# Shaping a nanobody against protein kinase C-binding protein 1

The target is protein kinase C-binding protein 1 from Testudinoidea, the tortoises and their relatives, and its sequence here may cover just one domain.

Target: MIGGLIVDIHGQMHPEQWVELGFTLSKASLNSGKFSASGSSICYLAIQVHSVSFETLLRGSRSLGKFIDEQDNNWYLCVPSPTNPKPKTGSYYNGGFIMKTFGSRYTGIVAAIHIELPQWVRDIKEYPKFCKALARAIINF

Starting nanobody: QVQLQESGGGLVQAGGSLRLSCAASGSISNADIVGWYRQAPGKQREFVAISQNGRTKYAGSVKGRFTISRDNAKNTVYLQMNSLEPEDTAVYYCNVTIDRRGYWGQGTQVTVSA

Here is the predicted structure of the unmutated complex.
């Protein structure tokens, strides 16, 4: 079985200057809590770790956002994450257009996550630190 | 809604100093992130400084010359700019994120002459 995780990293200029983790779930669905694993780009990961609820995997104690925030004493503010579970009125890219393209190319056995980085994380001295934090977070995810 | 108003910009000769202020219309004591960005004509807005969780971060081009600070009692964020260079010429924008919502100020022009 070929399993895996594709992470697609882009930059954003939103006023919130937070790290946005996109799973193809809309801002509205994150805000309302009305979503399902089958509607997300990490559906196949959720199937593999079925002892953990999708909510927990998405933005709870087993989420990528949790593990990123932990890498440097909550230095990065991720949405969704346990401390920041929904965008509310803030700006948020869910990765829908890009992740739909990747999904069709990989035929459903690969999880995919879209990441939008604020400007300060893309700084030449900060970006390598974020990349190391992300790599460590993915291992724990 | 929080409104942010920058002040303290102007024309200064290279090697000079300026202090920018960003007055917020509401409390910033619970702000998640406060920061300064700048935009030169024809360029993208770029990171200058942030403060989050008692820690500060500076762009490499300004490290050692610029200092971000804030005064929660006055709801004001500051940027002390020393040893200014012509390359620092830009509109400077204050940024604050409060209660999961981000705000930009209107900007203040800083012009550094040779």
């Amino acid at each position: 079985m070929i399993g895996g995780l594709i992470v697609d990293i882009h930059g954003q200029m939103h006023p919130e200057q937070w790290v946005e983790l996109g799973f193809t779930l809309s801002k509205a669905s994150l805000n309302s809590g009305k979503f399902s694993a089958s509607g997300s780009s990490i559906c196949y990961l959720a199937i593999q770790v079925h002892s953990v609820s999708f909510e927990t995997l998405l933005r709870g104690s087993r989420s990528l956002g949790k593990f990123i925030d932990e890498q440097d004493n909550n230095w990065y503010l991720c949405v969704p994450s346990p401390t920041n579970p929904k965008p509310k009125t803030g700006s948020y890219y869910n990765g829908g257009f890009i992740m739909k393209t990747f999904g069709s190319r990989y035929t459903g056995i690969v999880a995919a996550i879209h990441i939008e980085l604020p400007q300060w994380v893309r700084d030449i001295k900060e970006y390598p630190k974020f990349c190391k934090a992300l790599a460590r977070a993915i291992i724990n995810f | 809604q929080v409104q942010l108003q920058e002040s303290g910009g102007g024309l200064v000769q290279a090697g000079g100093s300026l202090r920018l202020s960003c007055a917020a219309s509401g409390s910033i004591s619970n702000a998640d992130i406060v920061g300064w960005y700048r935009q030169a004509p024809g360029k993208q807005r770029e990171f200058v400084a942030i403060s989050q969780n008692g820690r500060t971060k500076y762009a490499g081009s300004v490290k050692g010359r610029f200092t971000i600070s804030r005064d929660n009692a006055k709801n004001t964020v500051y940027l002390q700019m020393n040893s200014l260079e012509p390359e620092d010429t830009a509109v400077y924008y204050c940024n604050v994120t409060i209660d999961r919502r981000g705000y930009w100020g209107q900007g203040t022009q800083v012009t550094v002459s040779a």

The site consists mostly of loops. The target offers aromatic surfaces at Trp18, Trp75 and Trp120, acidic groups at Glu16, Asp72, Asp123 and Glu126, and backbone hydrogen-bonding partners around Pro15.

Numbering is sequential along each chain, and residues belong to the nanobody unless assigned to the target. All structures and binding effects here are computed, not measured in a laboratory.

## The CDR2 and CDR3 loops

Round 1 tries Arg55Asp + Arg100Pro + Gly102Asn, and predicted binding is greatly reduced. In CDR2, Arg55 forms a salt bridge with target Asp72, which an aspartate could repel. In CDR3, Arg100 lies against target Trp18 and Asn84, while the Gly102 backbone hydrogen-bonds to target Glu16. The variant cannot be placed reliably, and no single swap can be blamed.

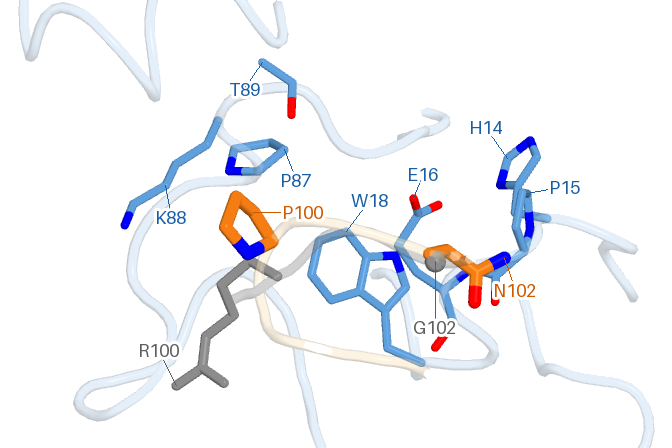
Arg100Pro + Gly102Asn overlaid on the earlier pose, with old side chains gray, new ones orange, and target residues including Glu16, Trp18 and Lys88 blue. In every panel, a dashed line is a polar contact in that particular model; the discussion ignores those that don't recur across predictions.

In round 2, Arg101Phe gives a poorer predicted binder. This CDR3 arginine only grazes target Glu16 and Thr89, and the variant's position is uncertain. A flexible positive side chain may suit this polar, acidic spot better than a ring.

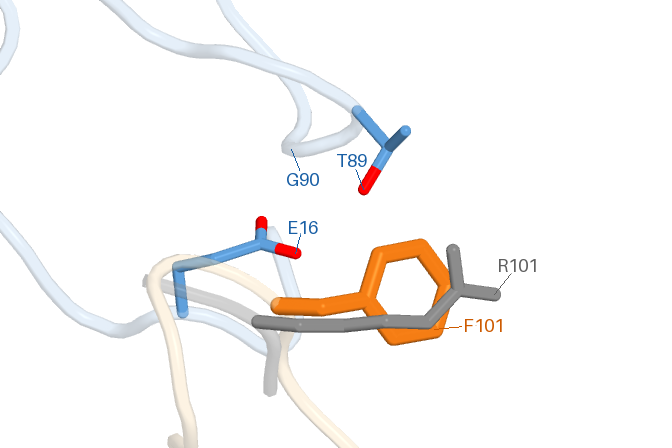
Arg101Phe beside target Glu16, Thr89 and Gly90.

Round 3, Arg55Leu, is predicted to strengthen binding and gives the new working design. Leucine gives up arginine's salt bridge and hydrogen bond to target Asp72, but stays against target Trp75 and adds packing with target Asn73. Lys57 takes over the salt bridge, Ile33 meets target Trp75, and the Arg45 backbone bonds to target Gln119, although Gln52 loses its hydrogen bond to target Trp75. Leucine's shape plausibly fits this surface while the nearby lysine satisfies the charge.

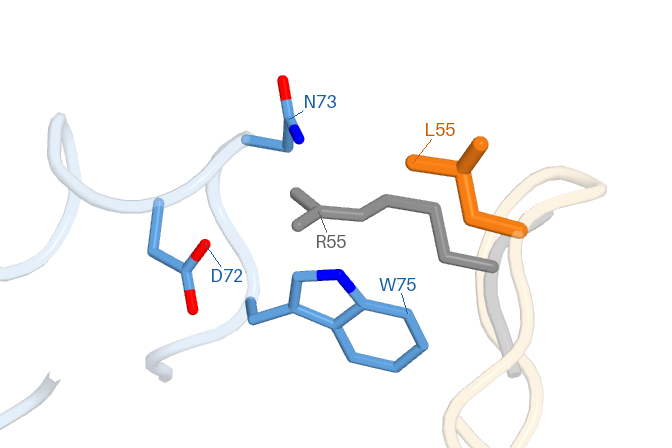
Arg55Leu with target Asp72, Asn73 and Trp75.

Gly102Phe, in round 4, is expected to make a much weaker binder. Glycine bonds to target Glu16 through its backbone, and a bulky ring may obstruct so close an approach, though no dependable model of the new complex emerges.

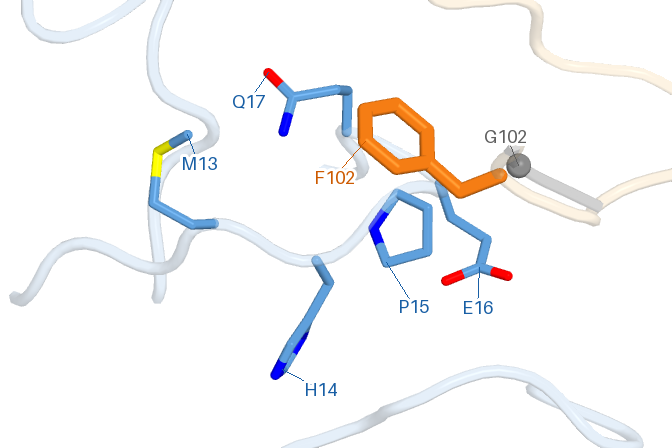
Gly102Phe overlaid on the earlier pose near target Pro15, Glu16 and Gln17.

## Around target Trp75 and Trp120

Round 5 combines Ile33Ser + Lys57Arg + Arg101Tyr, and predicted binding falls sharply. In the working design, Ile33 of CDR1 touches target Trp75, Lys57 bridges target Asp72 and Glu126, and Arg101 pairs with target Glu16 and bonds to target Thr89. The new contacts are unresolved. Lost nonpolar packing, a broader charged tip or a lost charge could each contribute.

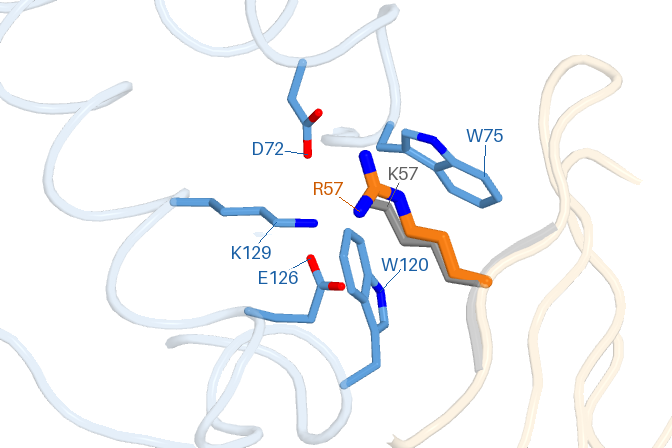
Lys57Arg overlaid on the earlier pose among target Asp72, Trp75, Trp120 and Glu126.

With Ile33Val + Ser51Gly + Tyr103Lys, round 6 yields a far poorer predicted binder. Ile33 rests on target Trp75, whereas Ser51 in CDR2 and Tyr103 in CDR3 only brush target Trp75 and Pro15, respectively. The variant has no reliable placement, and these modest contacts do not explain so large a loss.

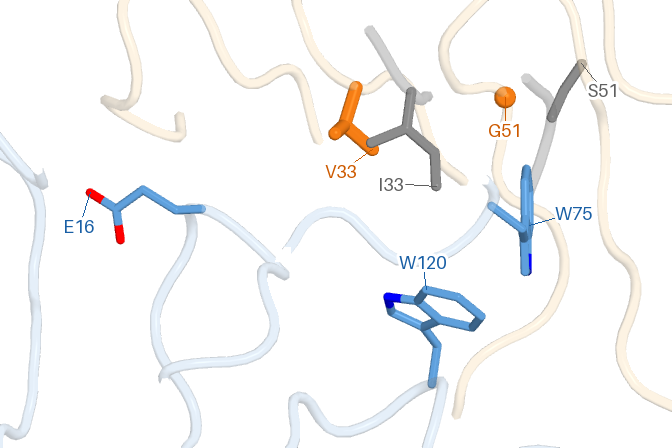
Ile33Val + Ser51Gly with target Glu16, Trp75 and Trp120.

Round 7 makes the single swap Lys57Tyr, which is predicted to weaken binding greatly. Lysine's hydrocarbon stem lies against target Trp75 and Trp120, and its charged tip pairs with target Asp72 and Glu126, despite target Lys129 nearby. Tyrosine's contacts are uncertain, but it cannot form either salt bridge, a likely reason for the loss.

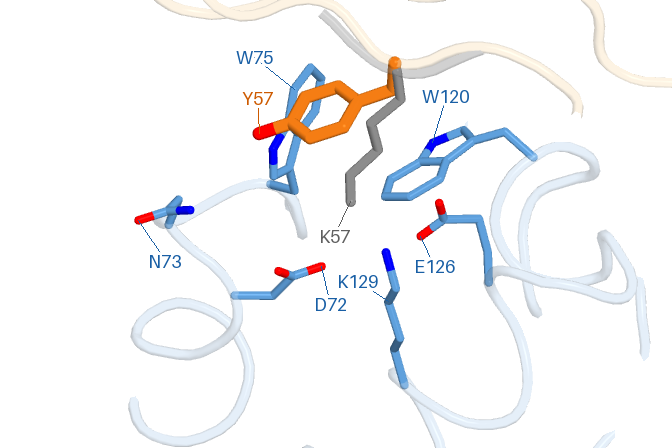
Lys57Tyr overlaid on the earlier pose among target Asp72, Trp75, Trp120 and Glu126.

In round 8, Ile50Val + Leu55Phe + Tyr103Ala greatly reduces predicted binding. Ile50 in CDR2 spans target Trp75 and Trp120, Leu55 covers target Asn73 and Trp75, and Tyr103 skims target Pro15. Shrinking one packing residue while enlarging another may spoil the fit, but the new arrangement is unclear and the effects cannot be separated.

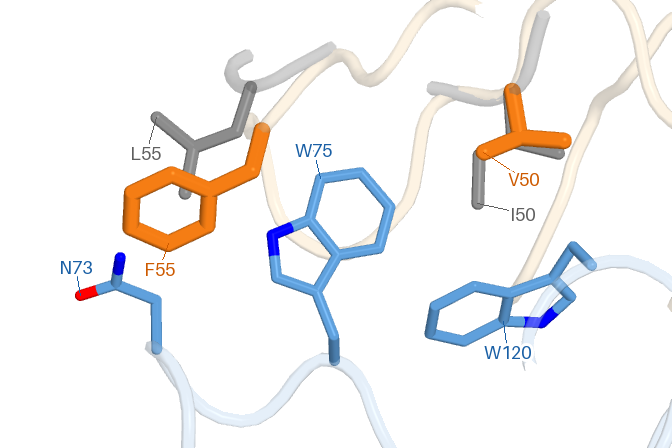
Ile50Val + Leu55Phe overlaid on the earlier pose beside target Asn73, Trp75 and Trp120.

## CDR3 and the interface rim

Round 9, Arg100Pro, produces a much poorer predicted binder. Arginine here lies along target Leu77 and Asn84 and hydrogen-bonds to the backbone of target Thr83. The variant finds no convincing position, perhaps because proline lacks that reach, donates no hydrogen bond and constrains the loop.

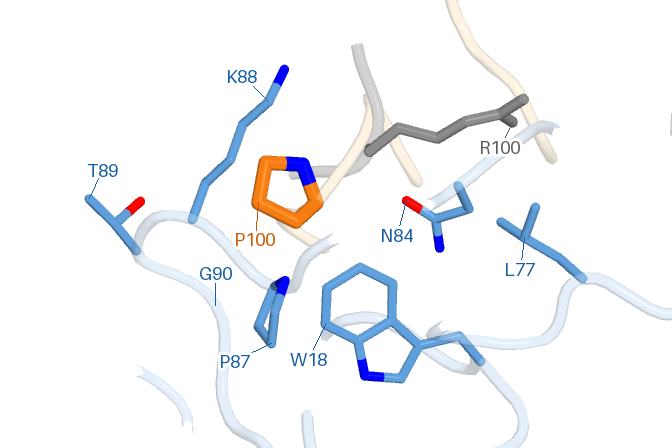
Arg100Pro with target Trp18, Leu77 and Asn84.

Tyr103His leaves predicted binding essentially unchanged in round 10 and is not kept. Either ring makes only glancing contact with target Pro15, which may explain the tolerance. Ile33 loses its packing against target Trp75 at no evident cost.

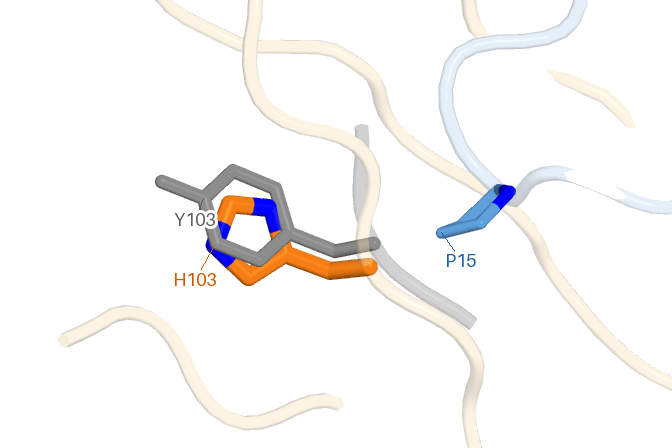
Tyr103His beside target Pro15.

Round 11 introduces Thr97Asn, and predicted binding is improved, so the swap joins Arg55Leu in the working design. Both side chains hydrogen-bond from CDR3 to the backbone of target Glu16. Elsewhere, Gln52 shifts its hydrogen bond from target Asn74 to target Asn73, and Arg45 loses its bond to target Gln119. These contacts do not clearly explain the gain.

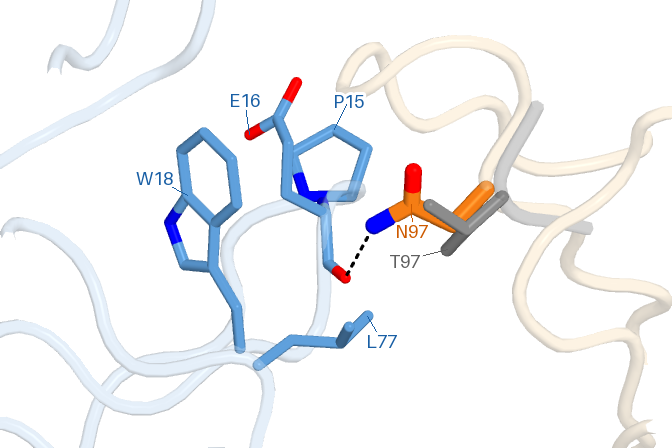
Thr97Asn with target Pro15, Glu16, Trp18 and Leu77.

After Ala59Asn in round 12, the nanobody is expected to be a far weaker binder. This CDR2 alanine scarcely reaches target Asp123, and asparagine's contacts cannot be assigned. Crowding is possible, but the contacts leave the cause open.

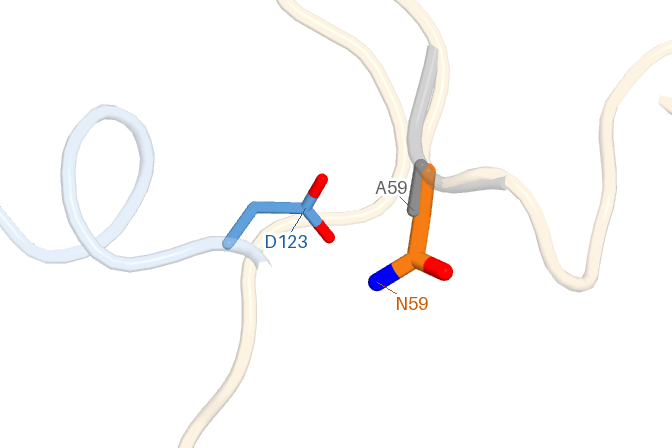
Ala59Asn overlaid on the earlier pose beside target Asp123.

Round 13 tries Gly102Phe on the updated working design, and predicted binding again drops steeply. Glycine still makes its backbone bond to target Glu16, while the variant has no trustworthy placement. The repeated result suggests little room for a ring here.

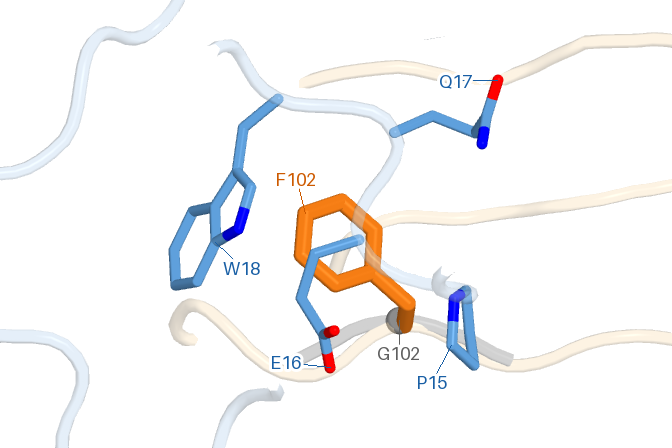
Gly102Phe overlaid on the earlier pose near target Pro15, Glu16, Gln17 and Trp18.

In round 14, Ile50Val + Asn97Asp + Gly102Asp is predicted to weaken binding severely. Asn97 and Gly102 both bond to target Glu16, so aspartates could repel it and each other, while valine may pack less fully against target Trp75 and Trp120. With the new geometry unsettled, any of the three could be responsible.

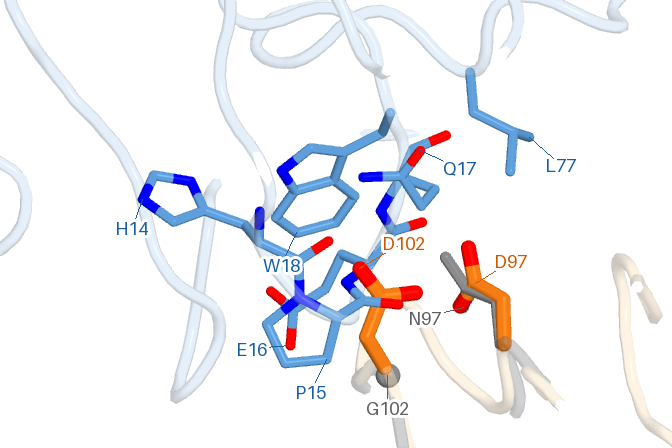
Asn97Asp + Gly102Asp overlaid on the earlier pose near target Pro15, Glu16 and Trp18.

## The target loop from Asn73 to Leu77

Round 15, Gln52Arg + Thr56Ser + Arg101Lys, gives a better predicted binder, and all three swaps are carried forward. In CDR2, Gln52 bonds to the backbone of target Asn73 and touches target Trp75. Arginine bonds to the backbone of target Asn74 instead and stretches across target Trp75 and Leu77. Like their predecessors, Ser56 only grazes target Trp75, and Lys101 target Glu16 and Thr89.

Elsewhere, Ile33 trades target Trp75 for target Gln17, which Trp104 releases, while Asn97 and Arg100 gain packing with target Glu16 and Pro87, respectively. Arginine's longer reach may help, but no variant isolates it.

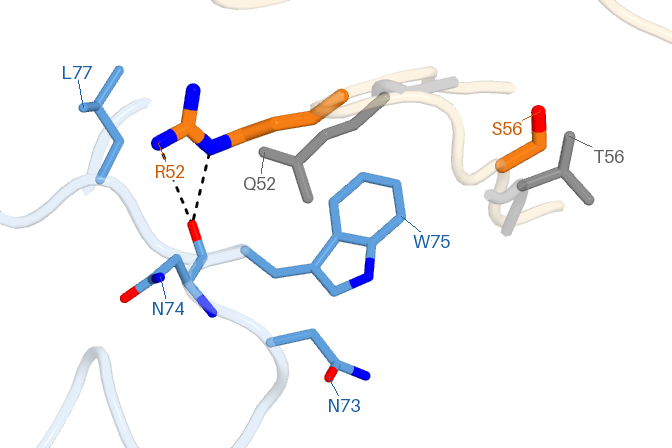
Gln52Arg + Thr56Ser with target Asn73, Asn74, Trp75 and Leu77.

Leu55Ile, in round 16, reduces predicted binding. Isoleucine keeps contact with target Trp75 but loses target Asn73. Ile33, Arg52 and Arg100 also lose packing with target Gln17, Leu77 and Pro87, respectively. Since the two side chains are isomers, the branch position appears to matter.

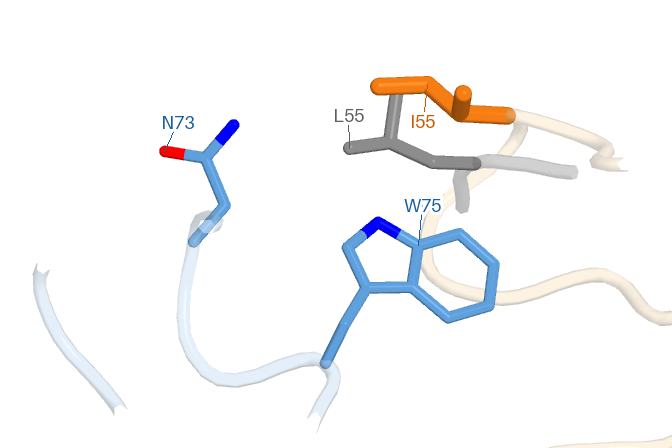
Leu55Ile beside target Asn73 and Trp75.

## The whole interface

The best design comes from round 15 and carries Gln52Arg + Arg55Leu + Thr56Ser + Thr97Asn + Arg101Lys. It is a far better predicted binder than the starting nanobody, with a confidently modelled interface.

Final nanobody: QVQLQESGGGLVQAGGSLRLSCAASGSISNADIVGWYRQAPGKQREFVAISRNGLSKYAGSVKGRFTISRDNAKNTVYLQMNSLEPEDTAVYYCNVNIDRKGYWGQGTQVTVSA

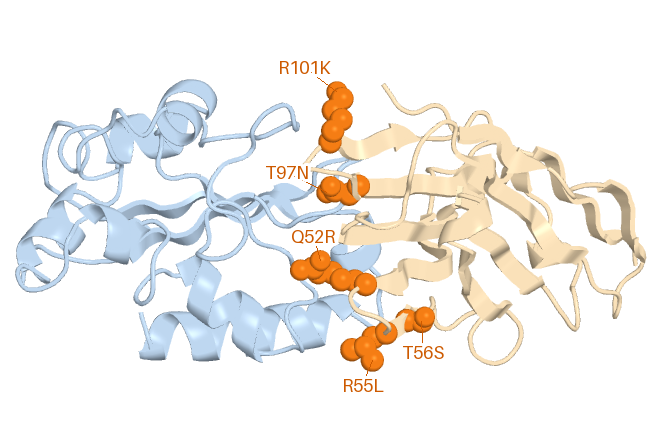
The final complex, with the target pale blue, the nanobody pale orange, and side chains that differ from the start as orange spheres.

The predictions favor closely fitted packing around target Trp75 and Trp120, supplied by Phe47, Ile50, Arg52 and Leu55, with Lys57 pairing with both neighboring acids. Along target Pro15 to Gln17, they favor neutral hydrogen-bonding groups from Tyr37, Asn95, Asn97 and the Gly102 backbone, with Trp104 adding aromatic packing. Acidic Asp99 and the long, polar Arg100 engage the target loop around Lys88.

Single swaps argue against aromatic rings at nanobody positions 57, 101 and 102, proline at 100, asparagine at 59 and isoleucine at 55. Aspartate at 55, 97 or 102 also looks unfavorable, though it appears only in combinations. Overall, the predictions favor keeping positive charge near the target's acids, leaving position 102 as glycine, and choosing nonpolar side chains by shape as well as size.